# Mutating a minibinder against a DUF1289 protein

The target is a DUF1289 domain-containing protein from Pseudomonadota.

Target sequence: MDIPVALARRAAQVAAEGGFAADFDGVVTSPCISVCRMTADRSHCQGCFRTLEELRAWGKADAATRQAIWVKLLERAGVAHPAQVVSS

Starting binder sequence: DNLFARKMRKVVERNVNEIEKVYDAFNIFIRRFREELIKSGVSEKTAQEITDFMSDKFLIIVVEVEEEN

Backbone model:
Amino acid sequence: MDIPVALARRAAQVAAEGGFAADFDGVVTSPCISVCRMTADRSHCQGCFRTLEELRAWGKADAATRQAIWVKLLERAGVAHPAQVVSS
Amino acid sequence: DNLFARKMRKVVERNVNEIEKVYDAFNIFIRRFREELIKSGVSEKTAQEITDFMSDKFLIIVVEVEEEN
């Protein structure tokens, strides 16, 4: 499995669902790609790139918080955010 | 309080010397479980939410146990 490619595909699916829209009020789909193992230094998940703190927060997080987590995990993975463009 | 998470934590604590085997088994299980949910007619979005919940709890428990030992 190519983890960055699988993560990018997941992000594209979320974008297609409208999950990255600023006014989205539904469930922002998780970045999970069924690779459930932390890195050796335990800084983040090898599959979804969420930190332990982000994993703990995800279940109760609102849409805006989940979107912020997506921005950070994509940055860690080096994957372009499909909906985020240069804007103010 | 999640009774499942508490019980899982105790099992992981007892078996920390086999943690790599537990990781391997969980990854096989969760991937297969997602497939079975979809085959049963559960939407991909719902299957994703269910399996993500389980995976998040698993990862949190394993890391917390390893940090305490």
């Amino acid at each position: 499995m190519d983890i960055p490619v699988a993560l990018a595909r997941r992000a594209a699916q979320v974008a297609a669902e409208g999950g990255f829209a600023a006014d989205f009020d539904g469930v922002v789909t998780s970045p999970c790609i069924s690779v459930c193992r932390m890195t050796a230094d335990r800084s983040h998940c090898q599959g979804c790139f969420r930190t332990l703190e982000e994993l703990r927060a995800w279940g109760k997080a609102d849409a805006a918080t989940r979107q912020a987590i997506w921005v950070k995990l994509l940055e860690r993975a080096g994957v372009a955010h499909p909906a985020q463009v240069v804007s103010s | 309080d999640n009774l499942f998470a508490r019980k899982m934590r105790k099992v992981v604590e007892r078996n920390v010397n086999e943690i790599e085997k537990v990781y391997d088994a969980f990854n096989i299980f969760i991937r297969r479980f997602r497939e079975e949910l979809i085959k049963s007619g559960v939407s991909e979005k719902t299957a994703q939410e269910i399996t993500d919940f389980m995976s998040d709890k698993f990862l949190i428990i394993v890391v917390e146990v390893e940090e305490e030992n």

All structures and binding effects described here are computed predictions that have not been tested by experiment.

## Q48Y

What happens when tyrosine replaces Gln48 in helix 3 of the starting binder, the first baseline?

Result: Predicted binding is about the same, so the baseline stays. Gln48 touches target Thr29 and hydrogen-bonds to Ser30 and the Cys32 backbone, whereas tyrosine rests against target Arg10. New links from binder Arg34 to target Ser34 and from binder Asp52 to target Arg10 may offset the lost bonds.

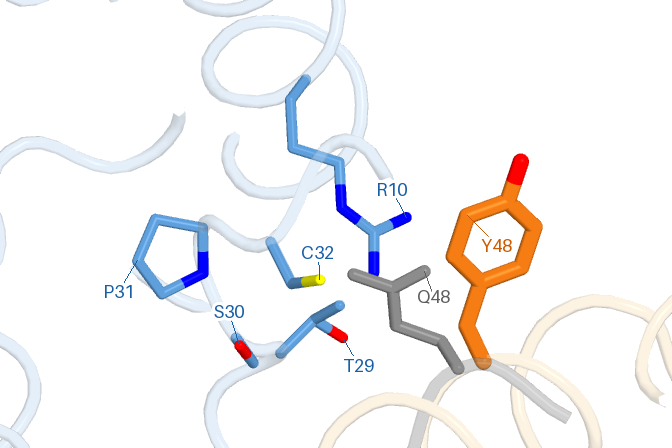
Q48Y is shown with the old side chain in gray, the new one in orange, and target Arg10 and Thr29 through Cys32 in blue. The close-ups each come from a single predicted structure, whose polar contacts are dashed; the text follows the consensus of the predictions, so the two can differ.

## F26P/I30R/E49R

How does the binder fare with proline at position 26 and arginines at 30 and 49?

Result: This variant comes out behind in the prediction and is dropped. It cannot be placed reliably on the target, so its contacts are unknown. Proline may disrupt helix 2 where Phe26 meets target Cys36, and Arg49 may repel target Arg66, the salt-bridge partner of Glu49. No single mutation can be blamed.

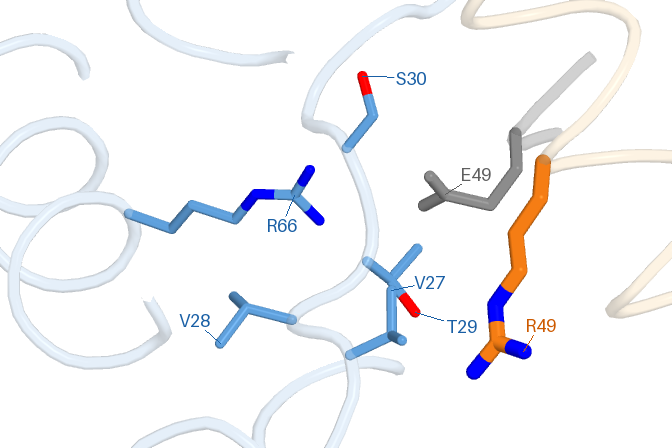
E49R is shown with target Val27 through Ser30 and Arg66.

## F26Y

Does adding a hydroxyl to binder Phe26 matter?

Result: The prediction is essentially level, and phenylalanine stays. Either ring lies against target Cys36, and the hydroxyl finds no partner on the target.

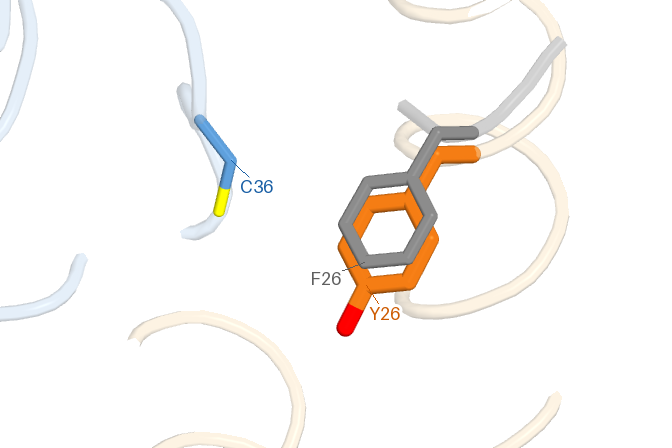
F26Y appears beside target Cys36.

## E66L

What follows when binder Glu66, near the end of helix 3, becomes leucine?

Result: E66L is predicted to improve binding and joins the baseline. Leucine gives up a salt bridge to target Arg42 but still leans against it, while binder Glu49 gains a hydrogen bond to the target's Ser30 backbone. Leucine may suit the hydrocarbon stretch of arginine, and a salt bridge can be worth little where water competes for the charges.

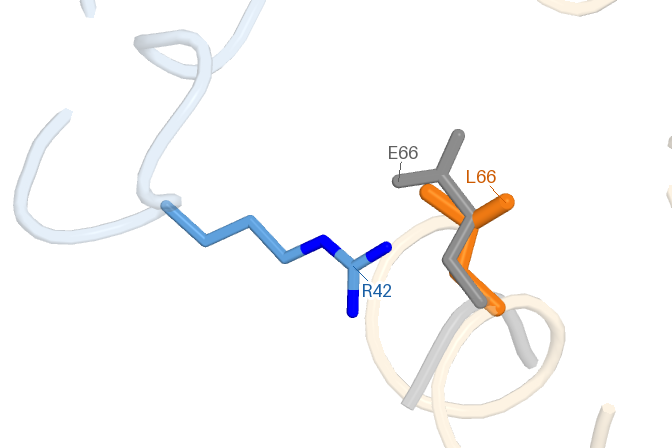
E66L appears beside target Arg42.

## K57Q

What is the effect of exchanging binder Lys57, in helix 3, for neutral glutamine?

Result: The mutation is predicted to impair binding and is discarded. Neither side chain touches the target consistently, so direct contacts do not explain this. The effect may be indirect, since binder Lys45 loses hydrogen bonds to target Thr29 and the Val27 backbone.

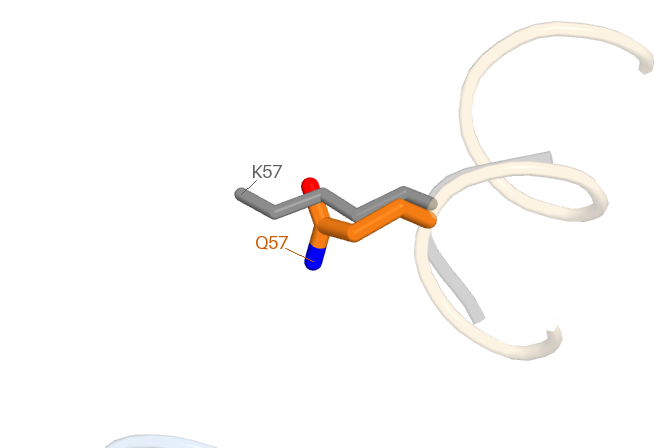
K57Q is shown with no target residue close enough to draw.

## D52E

How does lengthening binder Asp52, in helix 3, to glutamate play out?

Result: The variant roughly ties in the prediction, and Asp52 remains. Glutamate still touches target Ser30 and Cys32, but exchanges the Ser30 hydrogen bond and Arg50 salt bridge for a bridge to target Arg10. The trade appears about even.

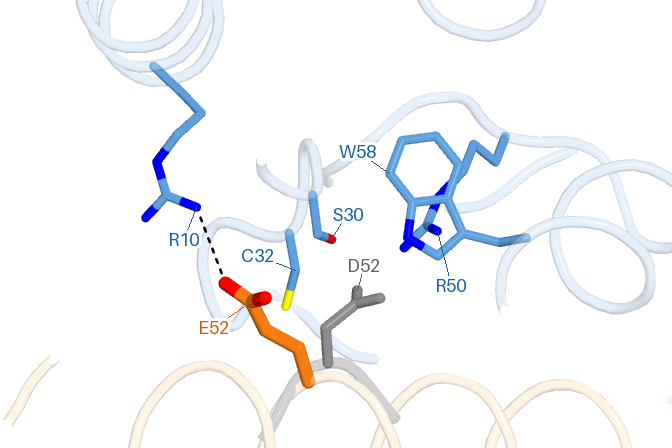
D52E is shown among target Arg10, Ser30, Cys32, Arg50 and Trp58.

## D52L

What if binder Asp52 becomes leucine?

Result: Leucine comes out behind in the prediction and is not kept. It touches target Ser30 and Trp58 but forfeits aspartate's hydrogen bond and salt bridge. Binder Gln48 also loses bonds to target Arg10 and Cys32. Unlike glutamate, leucine offers no polar substitute, which may explain the difference.

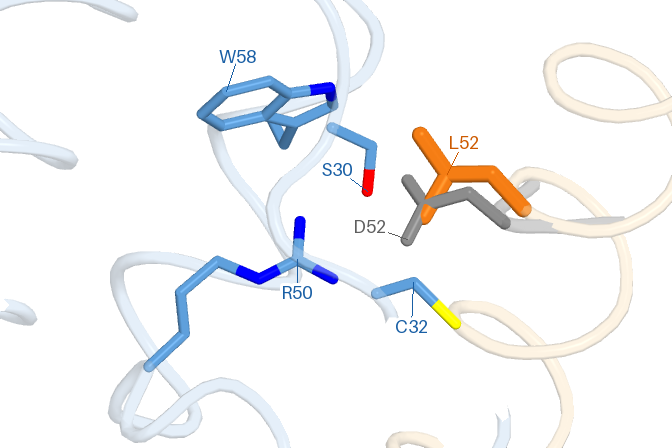
D52L is shown among target Ser30, Cys32, Arg50 and Trp58.

## V63I

What does the extra carbon of isoleucine do at binder Val63, in helix 3?

Result: V63I is predicted to impair binding, so valine stays. Isoleucine keeps the contacts with target Met38 and Leu52 and also reaches Arg42, but binder Gln48 loses hydrogen bonds to target Arg10 and Cys32. Added bulk may shift the helix at the expense of distant contacts.

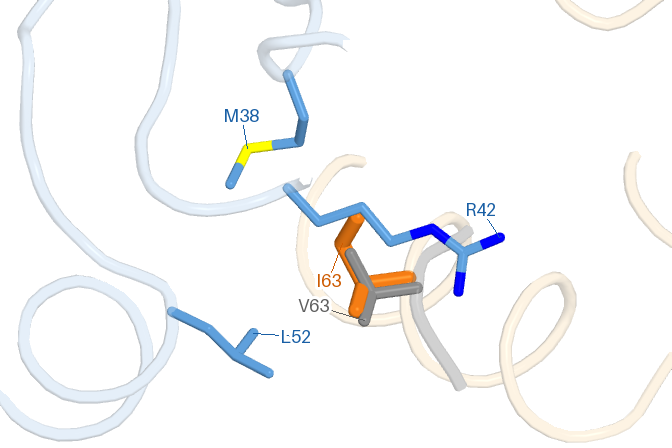
V63I appears with target Met38, Arg42 and Leu52.

## L66W

How does tryptophan compare with leucine at binder position 66?

Result: In the prediction, tryptophan comes out behind, and Leu66 is retained. Both touch only target Arg42. The large ring may disturb the fit elsewhere: despite some new contacts, binder Arg31 lets go of target Ser34, and binder Lys45 loses its hydrogen bond to target Val27.

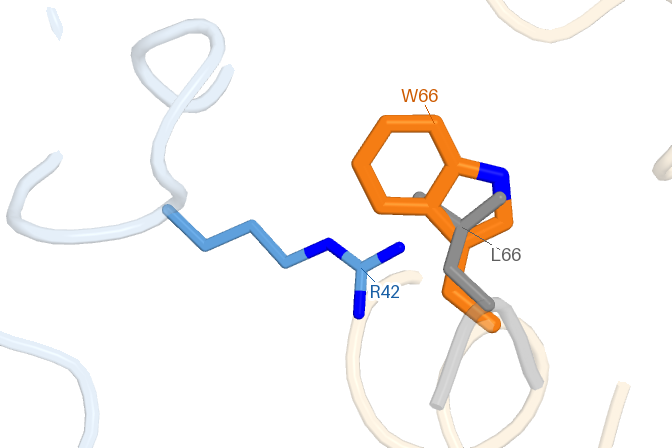
L66W appears beside target Arg42.

## R34A

Binder Arg34, in helix 2, lies near the like charge of target Arg10. What does trimming it to alanine do?

Result: The change is predicted to impair binding and is set aside. Alanine removes the charge pairing and has no lasting target contact, while binder Lys45 and Gln48 lose hydrogen bonds. Arg34 may help position these residues enough to outweigh any repulsion.

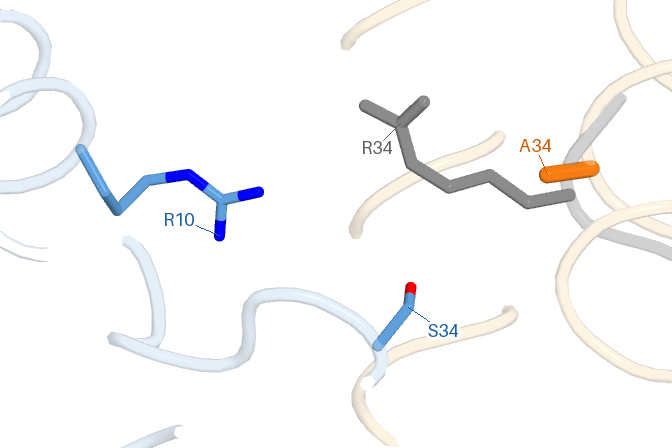
R34A is shown with target Arg10 and Ser34.

## Y23Q

What happens when glutamine replaces binder Tyr23 in helix 2?

Result: Y23Q comes out behind in the prediction, leaving the baseline unchanged. Tyrosine lies against target Arg37 and hydrogen-bonds to the Met38 backbone. Glutamine touches and hydrogen-bonds to Arg37, but the Met38 bond disappears, as does the salt bridge from binder Glu20 to Arg37. These losses plausibly outweigh the gain.

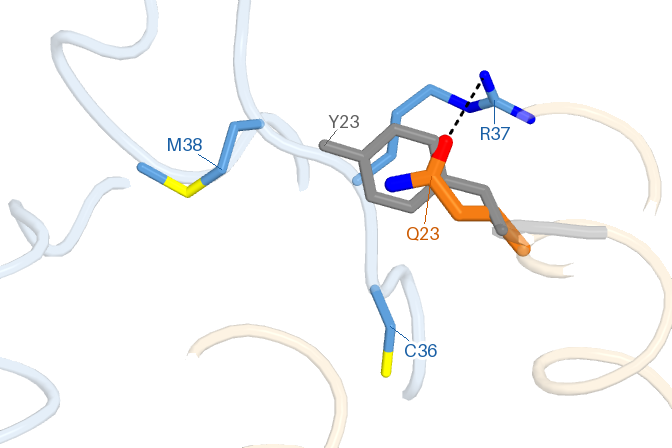
Y23Q is shown with target Cys36, Arg37 and Met38.

## Y23W/D56V/L59Y

How does the binder respond to tryptophan at 23, valine at 56 and tyrosine at 59 together?

Result: Predicted binding hardly changes, and the trio is not adopted. Trp23 spreads over target Cys36 through Met38 without the backbone hydrogen bond, and Val56 keeps touching target Leu55 without the Arg50 salt bridge. Tyr59 adds hydrogen bonds to the target backbone at His44 and Cys45. Gains and losses may cancel, but this variant cannot separate them.

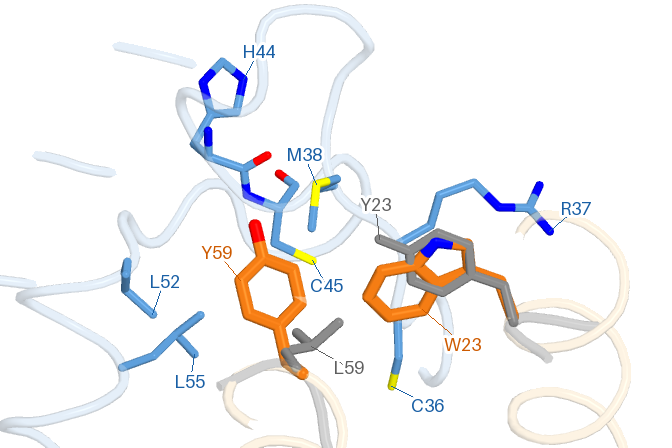
L59Y and Y23W appear with target Cys36 through Met38, His44, Cys45, Leu52 and Leu55.

## D56F

What comes of placing phenylalanine at binder Asp56, in helix 3?

Result: D56F is predicted to impair binding, and aspartate stays. The ring touches target Leu55 and Arg56, but the salt bridge to target Arg50 is gone and binder Leu59 loses contact with Leu55. The preceding variant also lacks that bridge, so crowding may contribute here.

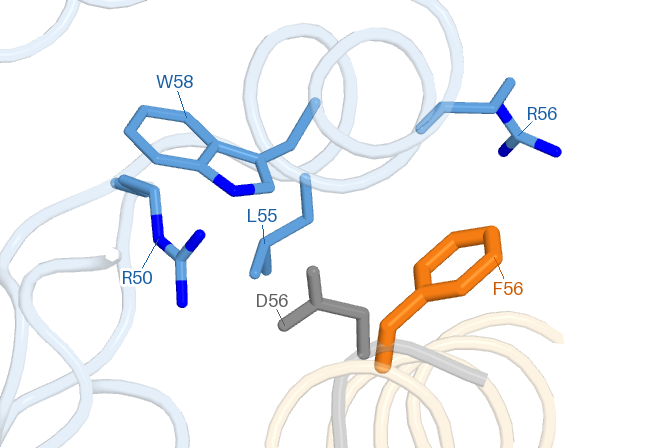
D56F is shown among target Arg50, Leu55, Arg56 and Trp58.

## N27Y/D52T/N69Q

What is the joint effect of tyrosine at binder position 27, threonine at 52 and glutamine at 69?

Result: The combination comes out ahead in the prediction and becomes the baseline. Tyr27, in helix 2, trades asparagine's contacts with target Cys36 for one with Ser34. Thr52 preserves the hydrogen bond to target Ser30 without the Arg50 salt bridge. The binder's terminal residue 69 has no stable target contact in either form. Credit cannot be assigned to any one mutation.

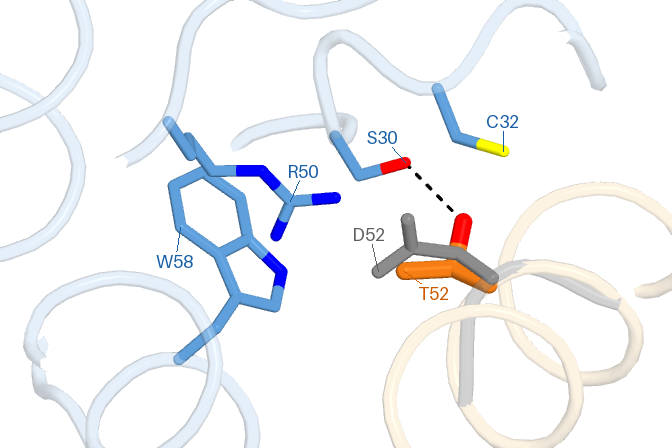
D52T is shown among target Ser30, Cys32, Arg50 and Trp58.

## Y27N

What happens if binder position 27 returns to asparagine while Thr52 and Gln69 remain?

Result: The reversion is predicted to improve binding and is carried forward. Asn27 again touches target Cys36 and hydrogen-bonds to its backbone, and binder Arg31 regains its bond to the target's Ser34 backbone. A compact amide seems to suit this loop better than a ring. The preceding gain therefore traces to D52T/N69Q, with Thr52 the likelier contributor because it touches the target.

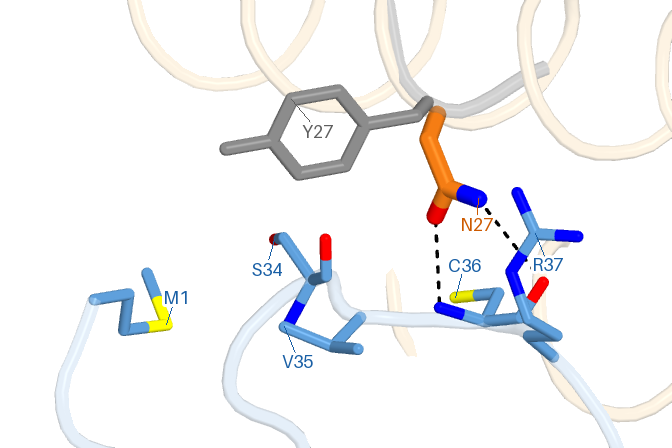
Y27N appears with target Met1 and Ser34 through Arg37.

## K45F

How does phenylalanine fare in place of binder Lys45, early in helix 3?

Result: This variant comes out far behind in the prediction and is rejected. Lysine forms a salt bridge with target Glu17 and hydrogen-bonds to Thr29 and the Val27 backbone. Phenylalanine touches Val27 and Thr29 but can make none of those bonds, and binder Glu49 loses its bridge to target Arg66. Losing this polar network probably explains the large drop.

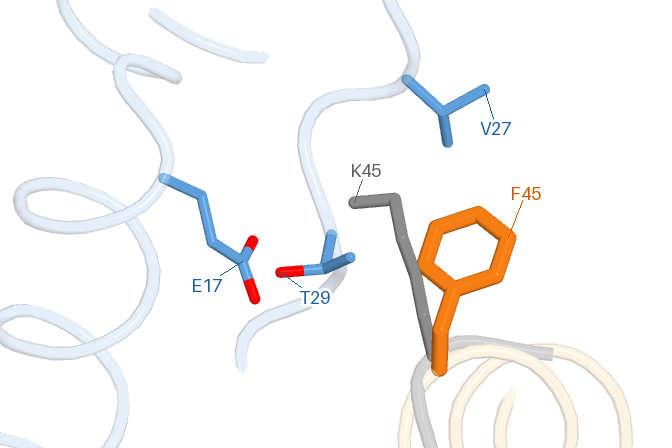
K45F is shown with target Glu17, Val27 and Thr29.

## Y23W

What does tryptophan do at binder position 23 as a single mutation?

Result: On its own, Y23W is predicted to impair binding, so tyrosine stays. Tryptophan touches target Cys36, Arg37 and Met38 but lacks the Met38 backbone hydrogen bond, and binder Val63 loses contact with Met38. Glutamine at 23 also lacks this bond, suggesting that it matters more than broader contact.

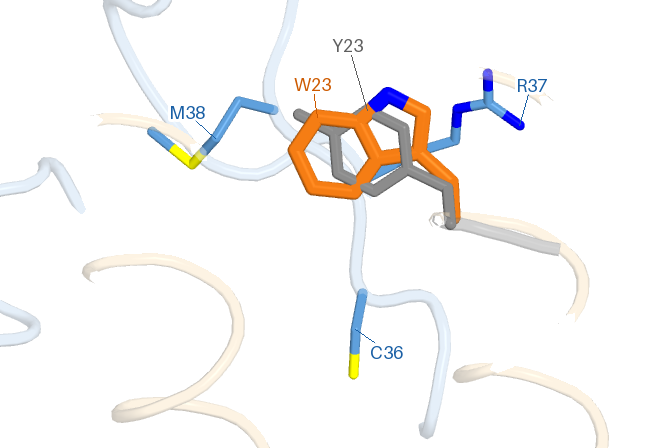
Y23W is shown with target Cys36, Arg37 and Met38.

## The final design and what the target wants

The best design carries D52T/E66L/N69Q. It comes out far ahead of the starting binder in the prediction, with a confidently modeled interface.

Final binder sequence: DNLFARKMRKVVERNVNEIEKVYDAFNIFIRRFREELIKSGVSEKTAQEITTFMSDKFLIIVVEVLEEQ

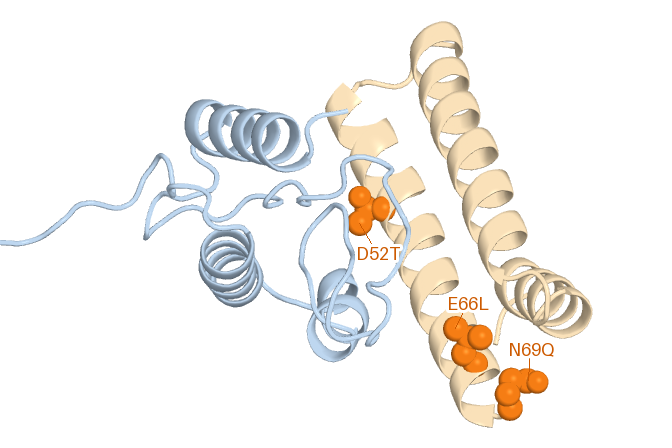
The final complex shows the target in pale blue and the binder in pale orange, with side chains that differ from the start as orange spheres.

The predictions favor polar side chains along the first part of binder helix 3. Lys45 engages target Glu17, Val27 and Thr29, Gln48 bonds to target Arg10, Ser30 and Cys32, and Glu49 pairs with target Arg66. Tyrosine is tolerated at 48 in the starting binder. Position 52 appears to need a polar contact but no charge, as with threonine bonding to target Ser30.

Farther along, binder Leu59, Ile60 and Val63 cover a hydrophobic patch formed by target Met38, Leu52 and Leu55, flanked by binder Asp56 and Glu64 pairing with target Arg50 and Arg56. Beside target Arg42, leucine at binder position 66 is favored over glutamate or tryptophan.

On helix 2, the predictions favor Tyr23 and Asn27, which hydrogen-bond to the target backbone at Met38 and Cys36, while binder Glu20 and Asp24 pair with target Arg37.

They disfavor replacing the binder's polar contacts with phenylalanine at 45 or 56 or leucine at 52, enlarging Val63, and removing the charge of Arg34 or Lys57. Touching more of this target does not reliably improve predicted binding, especially when hydrogen bonds to its loops are the price.